# Side-chain recognition between a nanobody and an Imm33-like domain

The target is a bacterial Imm33-like domain-containing protein, of which the sequence studied may represent a single domain. The site combines strand and loop surfaces with part of a helix near the C-terminus.

Target sequence: MQDQQRAVCLQVGAPNVGCNLHQKVGISRNVKEGLRPLNGLRIQPEGDTTGWYIWAGEVFFEASDFFVPLHVVHLADWAPLVIPYLGLPPGWRFLLTEHYEDVWEDRELLKQVEKDLFRSVR

Starting design, a nanobody (VHH): QVQLQESGGGLVQAGGSLRLSCVASGRITNINIMVWFRQAPGKERKFVAAIFLGIISSAESVKGRFTISRDNAKNTVHLQMNSLKPEDTAVYYCHSLDLSTFEDYWGKGTQVTVSS

Co-folded model of the target and the binder:
Amino acid sequence: MQDQQRAVCLQVGAPNVGCNLHQKVGISRNVKEGLRPLNGLRIQPEGDTTGWYIWAGEVFFEASDFFVPLHVVHLADWAPLVIPYLGLPPGWRFLLTEHYEDVWEDRELLKQVEKDLFRSVR
Amino acid sequence: QVQLQESGGGLVQAGGSLRLSCVASGRITNINIMVWFRQAPGKERKFVAAIFLGIISSAESVKGRFTISRDNAKNTVHLQMNSLKPEDTAVYYCHSLDLSTFEDYWGKGTQVTVSS
Repeated sequence: MQDQQRAVCLQVGAPNVGCNLHQKVGISRNVKEGLRPLNGLRIQPEGDTTGWYIWAGEVFFEASDFFVPLHVVHLADWAPLVIPYLGLPPGWRFLLTEHYEDVWEDRELLKQVEKDLFRSVR
Repeated sequence: QVQLQESGGGLVQAGGSLRLSCVASGRITNINIMVWFRQAPGKERKFVAAIFLGIISSAESVKGRFTISRDNAKNTVHLQMNSLKPEDTAVYYCHSLDLSTFEDYWGKGTQVTVSS
């Protein structure tokens, strides 16, 4: 688990910032249904969150409870495929199937954190 | 505690346009998902469009006609509705999910009526 996360971070040249098993991801219910591809993105953690938000497919939000909280320790029951990527820092994204992997940095995710600083400028 | 208030609904002829607004007050941040739902009389509430960190999703029935956008400086989400059809007639609800607390909030809705 942590060895896999270290390996992915090394492969893409990102620092491994870890992922606390007792904190939460936001995850869509259609992930558990086995839909693909799996999308993930990480923003700056707040409160009891890891900053990870994970969903499946290009299926739009169908219900008001699209993202639900899930403790990382239970994530293997929903999406074992994403576990190796959870050490990636804020600003990183992945797109996964059993046969496809794309991992990239999306600096727009960091602007969500920095945007609060720019709001004071007006 | 978050309060959502929709506006911009009304009566419009088919083929026309309306722009809905949803103003959020309270603890709304850039990490919230903002969503439009609609409910026609006697029907289930249905997803229309969502915006999440600049990522946009729309129901197939409104793609190419409706555009969701967000103005973070004003804590406002918009739904630009073009090429309106009678089947778009519904109460439109603004919805927000706080991604840090997973609490959700609903507006009271705004009526859109599209006449033939």

All structures and binding effects here are computational predictions and may be mistaken. Residues are numbered sequentially along each chain, not by an antibody convention.

In the starting model, the binder's CDR2 lies against the target's L41, Y53, W55 and F60, while CDR3 reaches E46, Y53 and F67–P69. CDR1 and the framework help cover the target loop running from F60 to F67. Each step makes one change to the incumbent, the best design so far, and is judged against it.

## The CDR3 flank

The first step, F102G, is predicted to make the interaction with the target much weaker than the incumbent's. The binder's F102, in CDR3, rests against the target's G26, V68 and P69. With glycine, no reliable binding pose emerges. Removing the ring probably uncovers this nonpolar patch, and glycine may also loosen the loop.

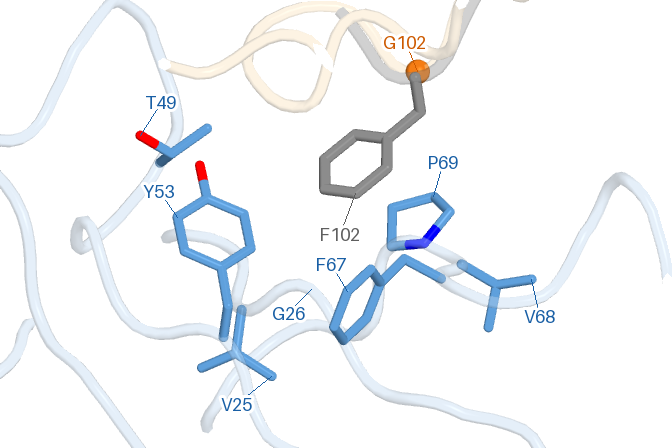
F102G laid onto the earlier design's pose near target G26, V68 and P69, with the old side chain gray, the new one orange and target residues blue. Each close-up shows one of several predicted models, with close polar atoms joined by dashes; a bond that most other predictions lack is treated as absent in the text.

The expected effect of F102V is to weaken binding greatly. Again the complex cannot be modelled with confidence. Valine is hydrophobic, but its short, branched side chain presumably cannot span the target surface from G26 to P69 as a flat ring does. The binder keeps F102.

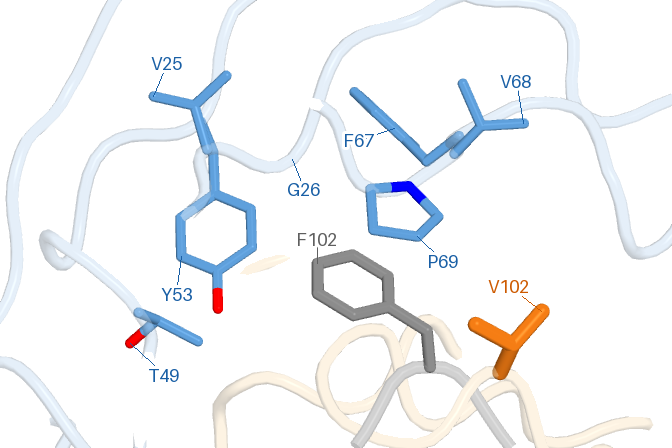
F102V beside target G26, F67, V68 and P69.

## CDR2 and the neighbouring CDR3 contacts

Relative to the incumbent, I55F seems in the model to favor complex formation. The binder's I55, in CDR2, touches the target's W55, whereas phenylalanine lies against the target's L41 and R93. A ring suits both neighbours, since it can cover a leucine and lie along an arginine side chain, which may account for the gain. This design becomes the incumbent.

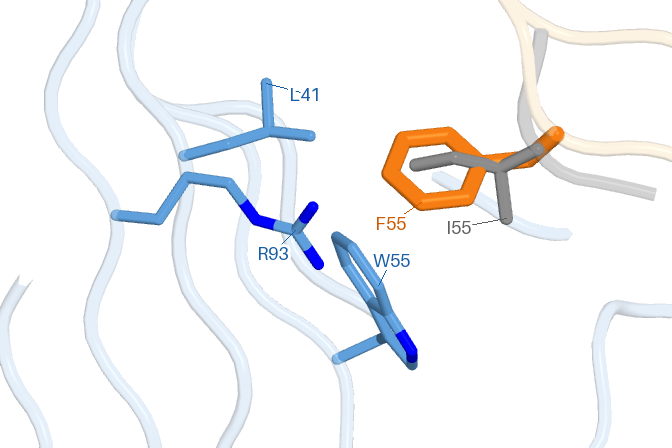
I55F with target L41, W55 and R93.

If F52W is made in this binder, predicted binding stays about where it is. The binder's F52, also in CDR2, sits among the target's L41, Y53, F60 and F67. Tryptophan keeps these partners and adds the target's W55, while the binder's N30 and V35 pick up target Q112 and F61, respectively. There appears to be room for a larger ring but no net benefit, and F52 is retained.

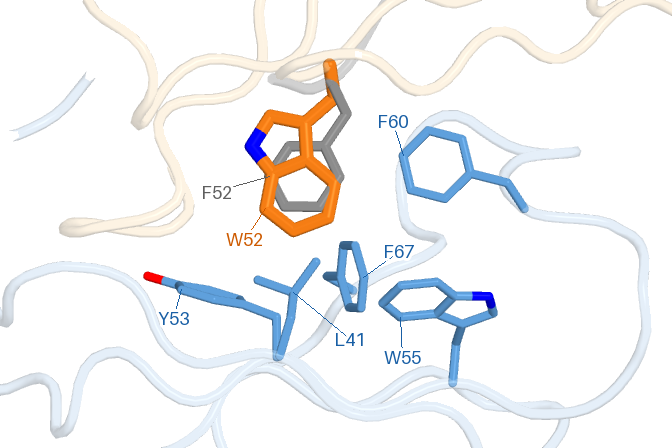
F52W among target L41, Y53, W55, F60 and F67.

Following F102S, computed binding is sharply reduced. In the incumbent, the binder's F102 touches the target's F67 as well as G26, V68 and P69. The serine variant has no dependable pose. A small polar side chain seems no better able than glycine or valine to cover this patch.

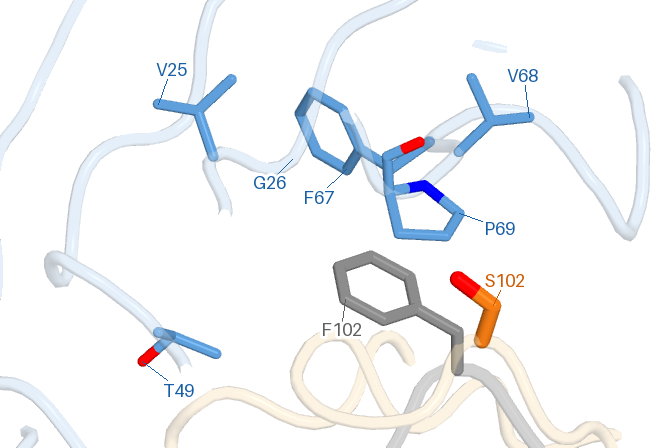
F102S laid onto the earlier design's pose near target G26, F67, V68 and P69.

With F55K in place, the target is predicted to be engaged far less well than by the incumbent. The ring that meets the target's L41 and R93 is gone, and no convincing complex forms. Lysine would bring a positive charge near the arginine and offer the leucine less nonpolar surface than either phenylalanine or isoleucine. F55 stays in the binder.

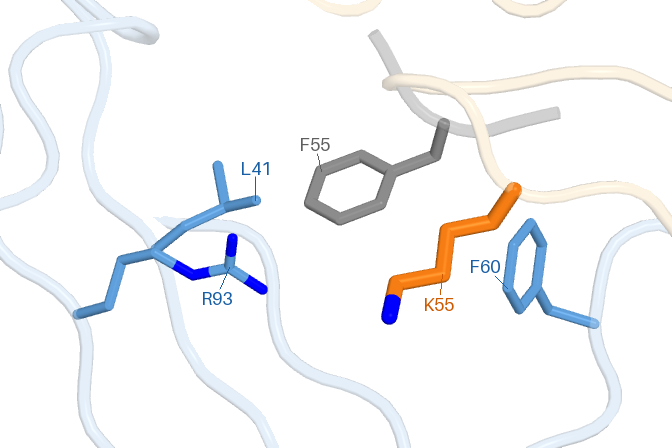
F55K near target L41, F60 and R93.

F52Y is predicted to make the interaction much weaker. Tyrosine adds only a hydroxyl to the ring lodged among the target's L41, Y53, F60 and F67, yet the model no longer settles on a trustworthy pose. Because tryptophan is tolerated, bulk alone is an unlikely cause. More plausibly, the hydroxyl would be buried without a hydrogen-bond partner, and the change is discarded.

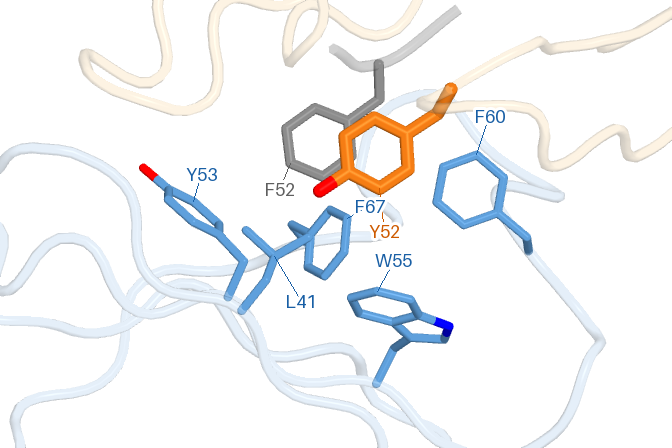
F52Y among target L41, Y53, W55, F60 and F67.

What L99E does to modelled binding is weaken it severely. The binder's L99, in CDR3, lies against the target's Y53 and F67 and hydrogen-bonds to Y53 through its own backbone. Glutamate only grazes the target's I43, E46, T49 and Y53, and the pose moves.

The binder's I31, F52 and F102 lose target I43, F60 and F67, respectively, although its I33 gains target Y53 and its F52 gains target W55. A carboxylate is probably ill suited to an aromatic surface with an acidic residue close by. L99 is kept.

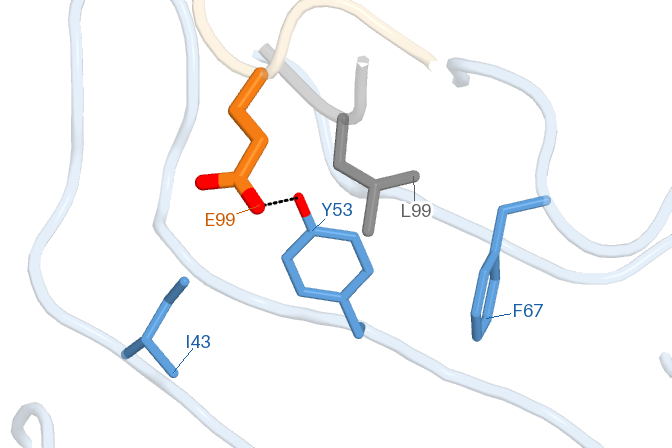
L99E beside target I43, Y53 and F67.

F52M seems, by prediction, to disfavor complex formation strongly. Methionine keeps the target's F60 but gives up L41, Y53 and F67. A new salt bridge from binder R27 to target E46 and a contact from binder V35 to target F61 do not compensate. The position appears to need the breadth of a ring as well as nonpolar character, so F52 remains.

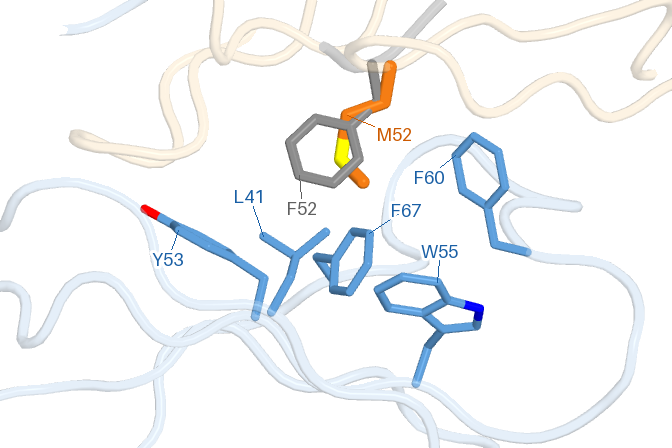
F52M among target L41, Y53, W55, F60 and F67.

If L99F is introduced, expected binding falls steeply. Phenylalanine still touches the target's Y53 and F67, but the backbone hydrogen bond disappears and the binder is displaced. Its I31 leaves target I43 and its F102 leaves target F67 and V68, while its N75 meets target F118. The ring may fit this space less well than leucine, and it is not adopted.

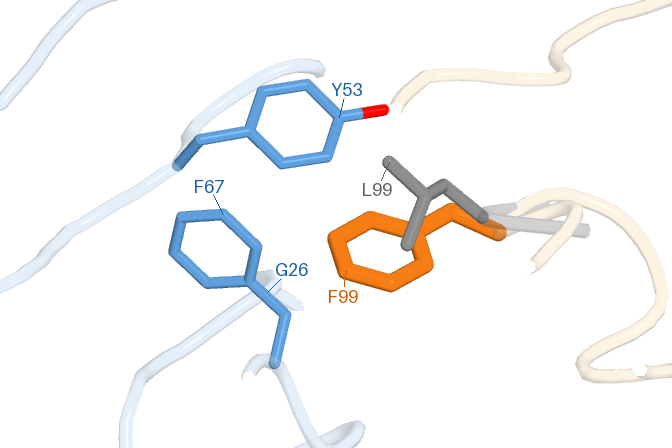
L99F beside target G26, Y53 and F67.

Following G54P, predicted binding is reduced. Neither glycine nor proline at this CDR2 position makes a lasting contact with the target. However, the binder's nearby F52 loses the target's L41 and Y53, even as binder R27 gains a salt bridge to target E46. Proline restricts the backbone and probably reshapes the loop that presents F52. The incumbent keeps its glycine.

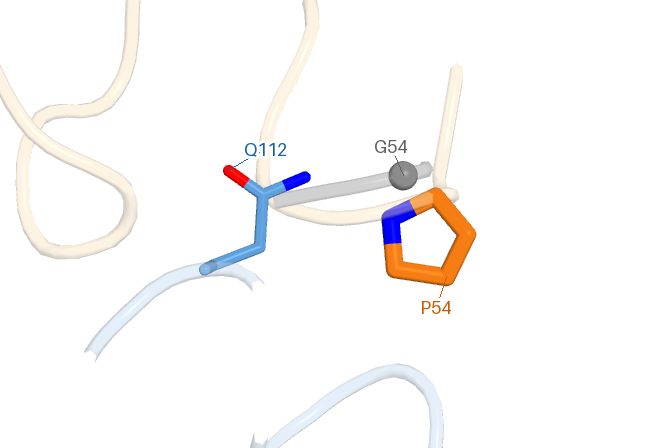
G54P with target Q112.

## CDR3 and the target's loops

With S100V in place, the modelled target is engaged better than by the incumbent. Serine and valine at this CDR3 position both rest on the target's E46, and the only other difference is that binder F52 loses target F60. The contacts therefore do not explain the gain, though valine might cover the glutamate's methylene groups better or stiffen the loop. The new incumbent carries I55F/S100V.

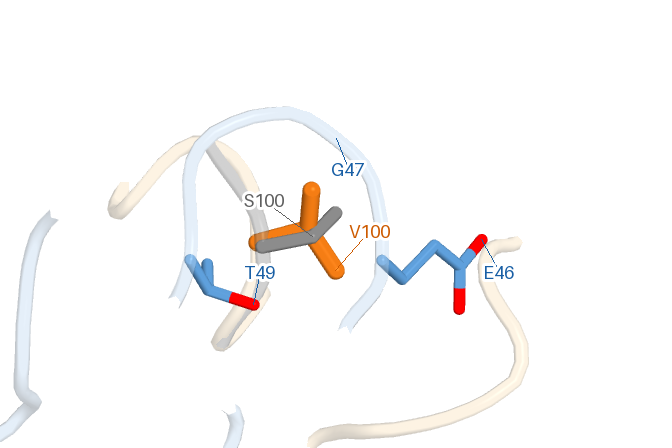
S100V next to target E46, G47 and T49.

L99F, now tried alongside V100, is predicted to make the interaction much weaker. This time the backbone hydrogen bond to the target's Y53 survives, as does the packing against Y53 and F67, and the binder's I33 and F52 both gain target F60. The contacts leave the penalty unexplained, so losing that hydrogen bond cannot be the whole reason phenylalanine fares poorly here. Leucine is again retained.

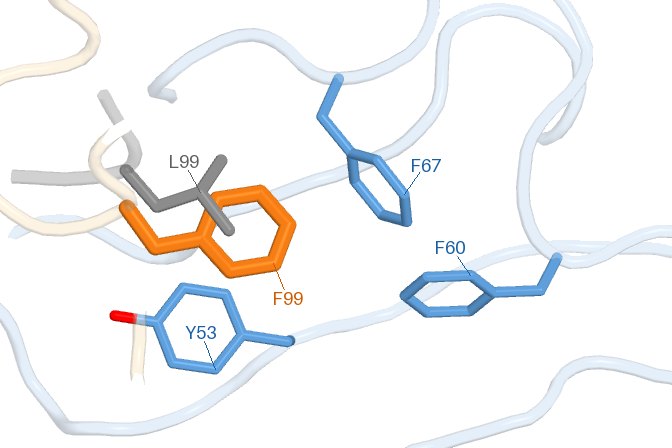
L99F beside target Y53, F60 and F67.

The computed effect of V35Q is to strengthen binding. The binder's V35, at the end of CDR1, only brushes the target's F61. The longer glutamine hydrogen-bonds to the backbone of the target's F61 and A63, and binder L97 gains a contact with target D65. The amide likely helps by satisfying main-chain groups that valine cannot pair with. V35Q joins I55F/S100V in the incumbent.

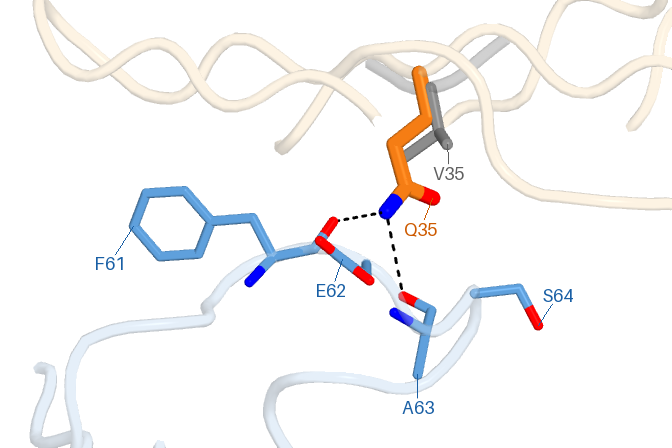
V35Q against target F61, E62, A63 and S64.

Relative to that incumbent, H95Y seems in the model to disfavor complex formation. The binder's H95, at the base of CDR3, touches the target's S64. Tyrosine preserves this contact and adds a hydrogen bond to the backbone of the target's D65, so the contacts alone do not account for the decline. The larger ring may crowd the loop, and H95 stays.

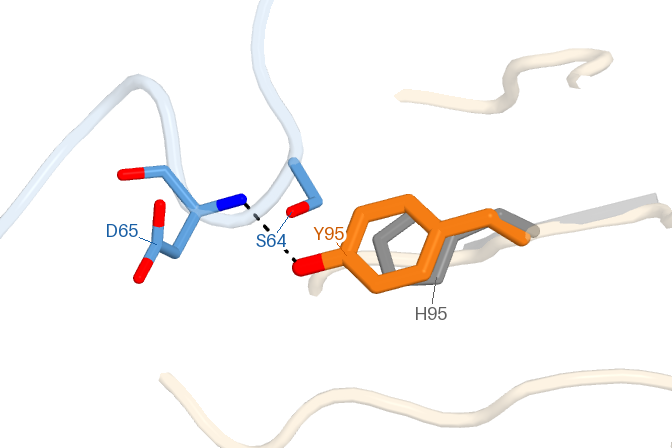
H95Y beside target S64 and D65.

## Nonpolar contacts of CDR3 and CDR2

If F102K is made, predicted binding drops sharply. The binder loses the ring that covers the target's G26, F67, V68 and P69, and no credible pose is found. Lysine has length but is narrow and charged. Taken with glycine, valine and serine, it suggests that this patch needs a broad hydrophobic face, and F102 is kept.

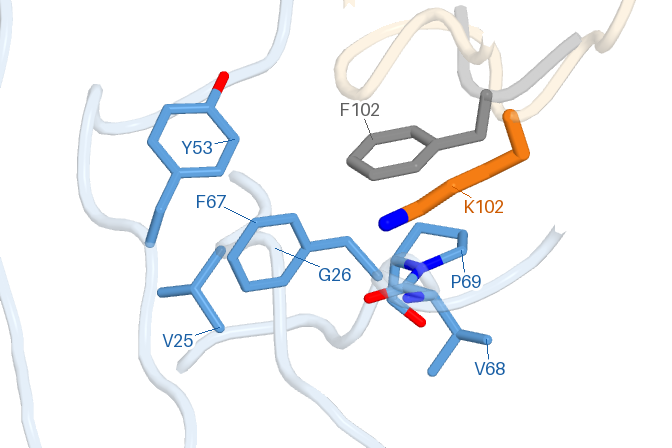
F102K laid onto the earlier design's pose near target G26, F67, V68 and P69.

Following L53P, expected binding is greatly reduced. The binder's L53, in CDR2, touches the target's L41 and Q112, but proline keeps only Q112 and the pose changes. Binder F55 also leaves target L41, and binder Q35 loses its hydrogen bonds to the target backbone.

A new backbone hydrogen bond from binder G54 to target R93, and packing of binder I33 on target F61, do not offset these losses. Proline probably both removes useful surface and distorts CDR2, and the change is rejected.

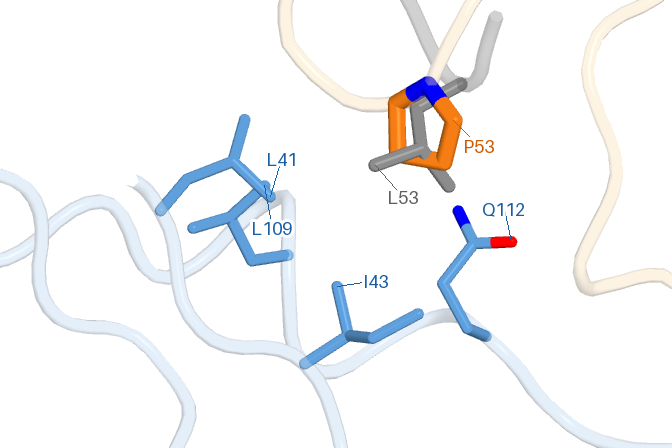
L53P near target L41, I43, L109 and Q112.

## The interface as a whole

The best design carries V35Q/I55F/S100V. It is predicted to bind far better than the starting nanobody, and its interface is modelled with confidence.

Final sequence: QVQLQESGGGLVQAGGSLRLSCVASGRITNINIMQWFRQAPGKERKFVAAIFLGFISSAESVKGRFTISRDNAKNTVHLQMNSLKPEDTAVYYCHSLDLVTFEDYWGKGTQVTVSS

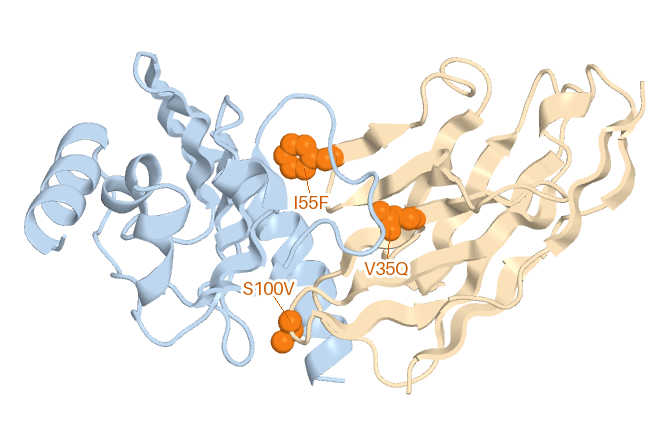
The whole final complex, with the target pale blue, the binder pale orange and the side chains that differ from the start shown as orange spheres.

The predictions favor a binder that covers the target's nonpolar surfaces with side chains of particular shapes. Binder position 102 favors phenylalanine over the target's G26 and F67–P69. Position 52 needs phenylalanine or tryptophan among the target's L41, Y53 and F67, and position 55 prefers phenylalanine against the target's L41 and R93. Leucine is favored at binder position 99, against target Y53 and F67, and at position 53, against target L41 and Q112.

Along the target's loops, the models favor glutamine at binder position 35 to pair with the backbone of target F61 and A63. They also prefer valine to serine at position 100, beside target E46, and histidine to tyrosine at position 95, beside target S64.

They argue against charge at binder positions 55, 99 and 102, small side chains at 102, tyrosine or methionine at 52, phenylalanine at 99, and proline at 53 or 54. An added contact or hydrogen bond does not by itself ensure better predicted binding, and the favored changes are those that leave the main hydrophobic packing in place.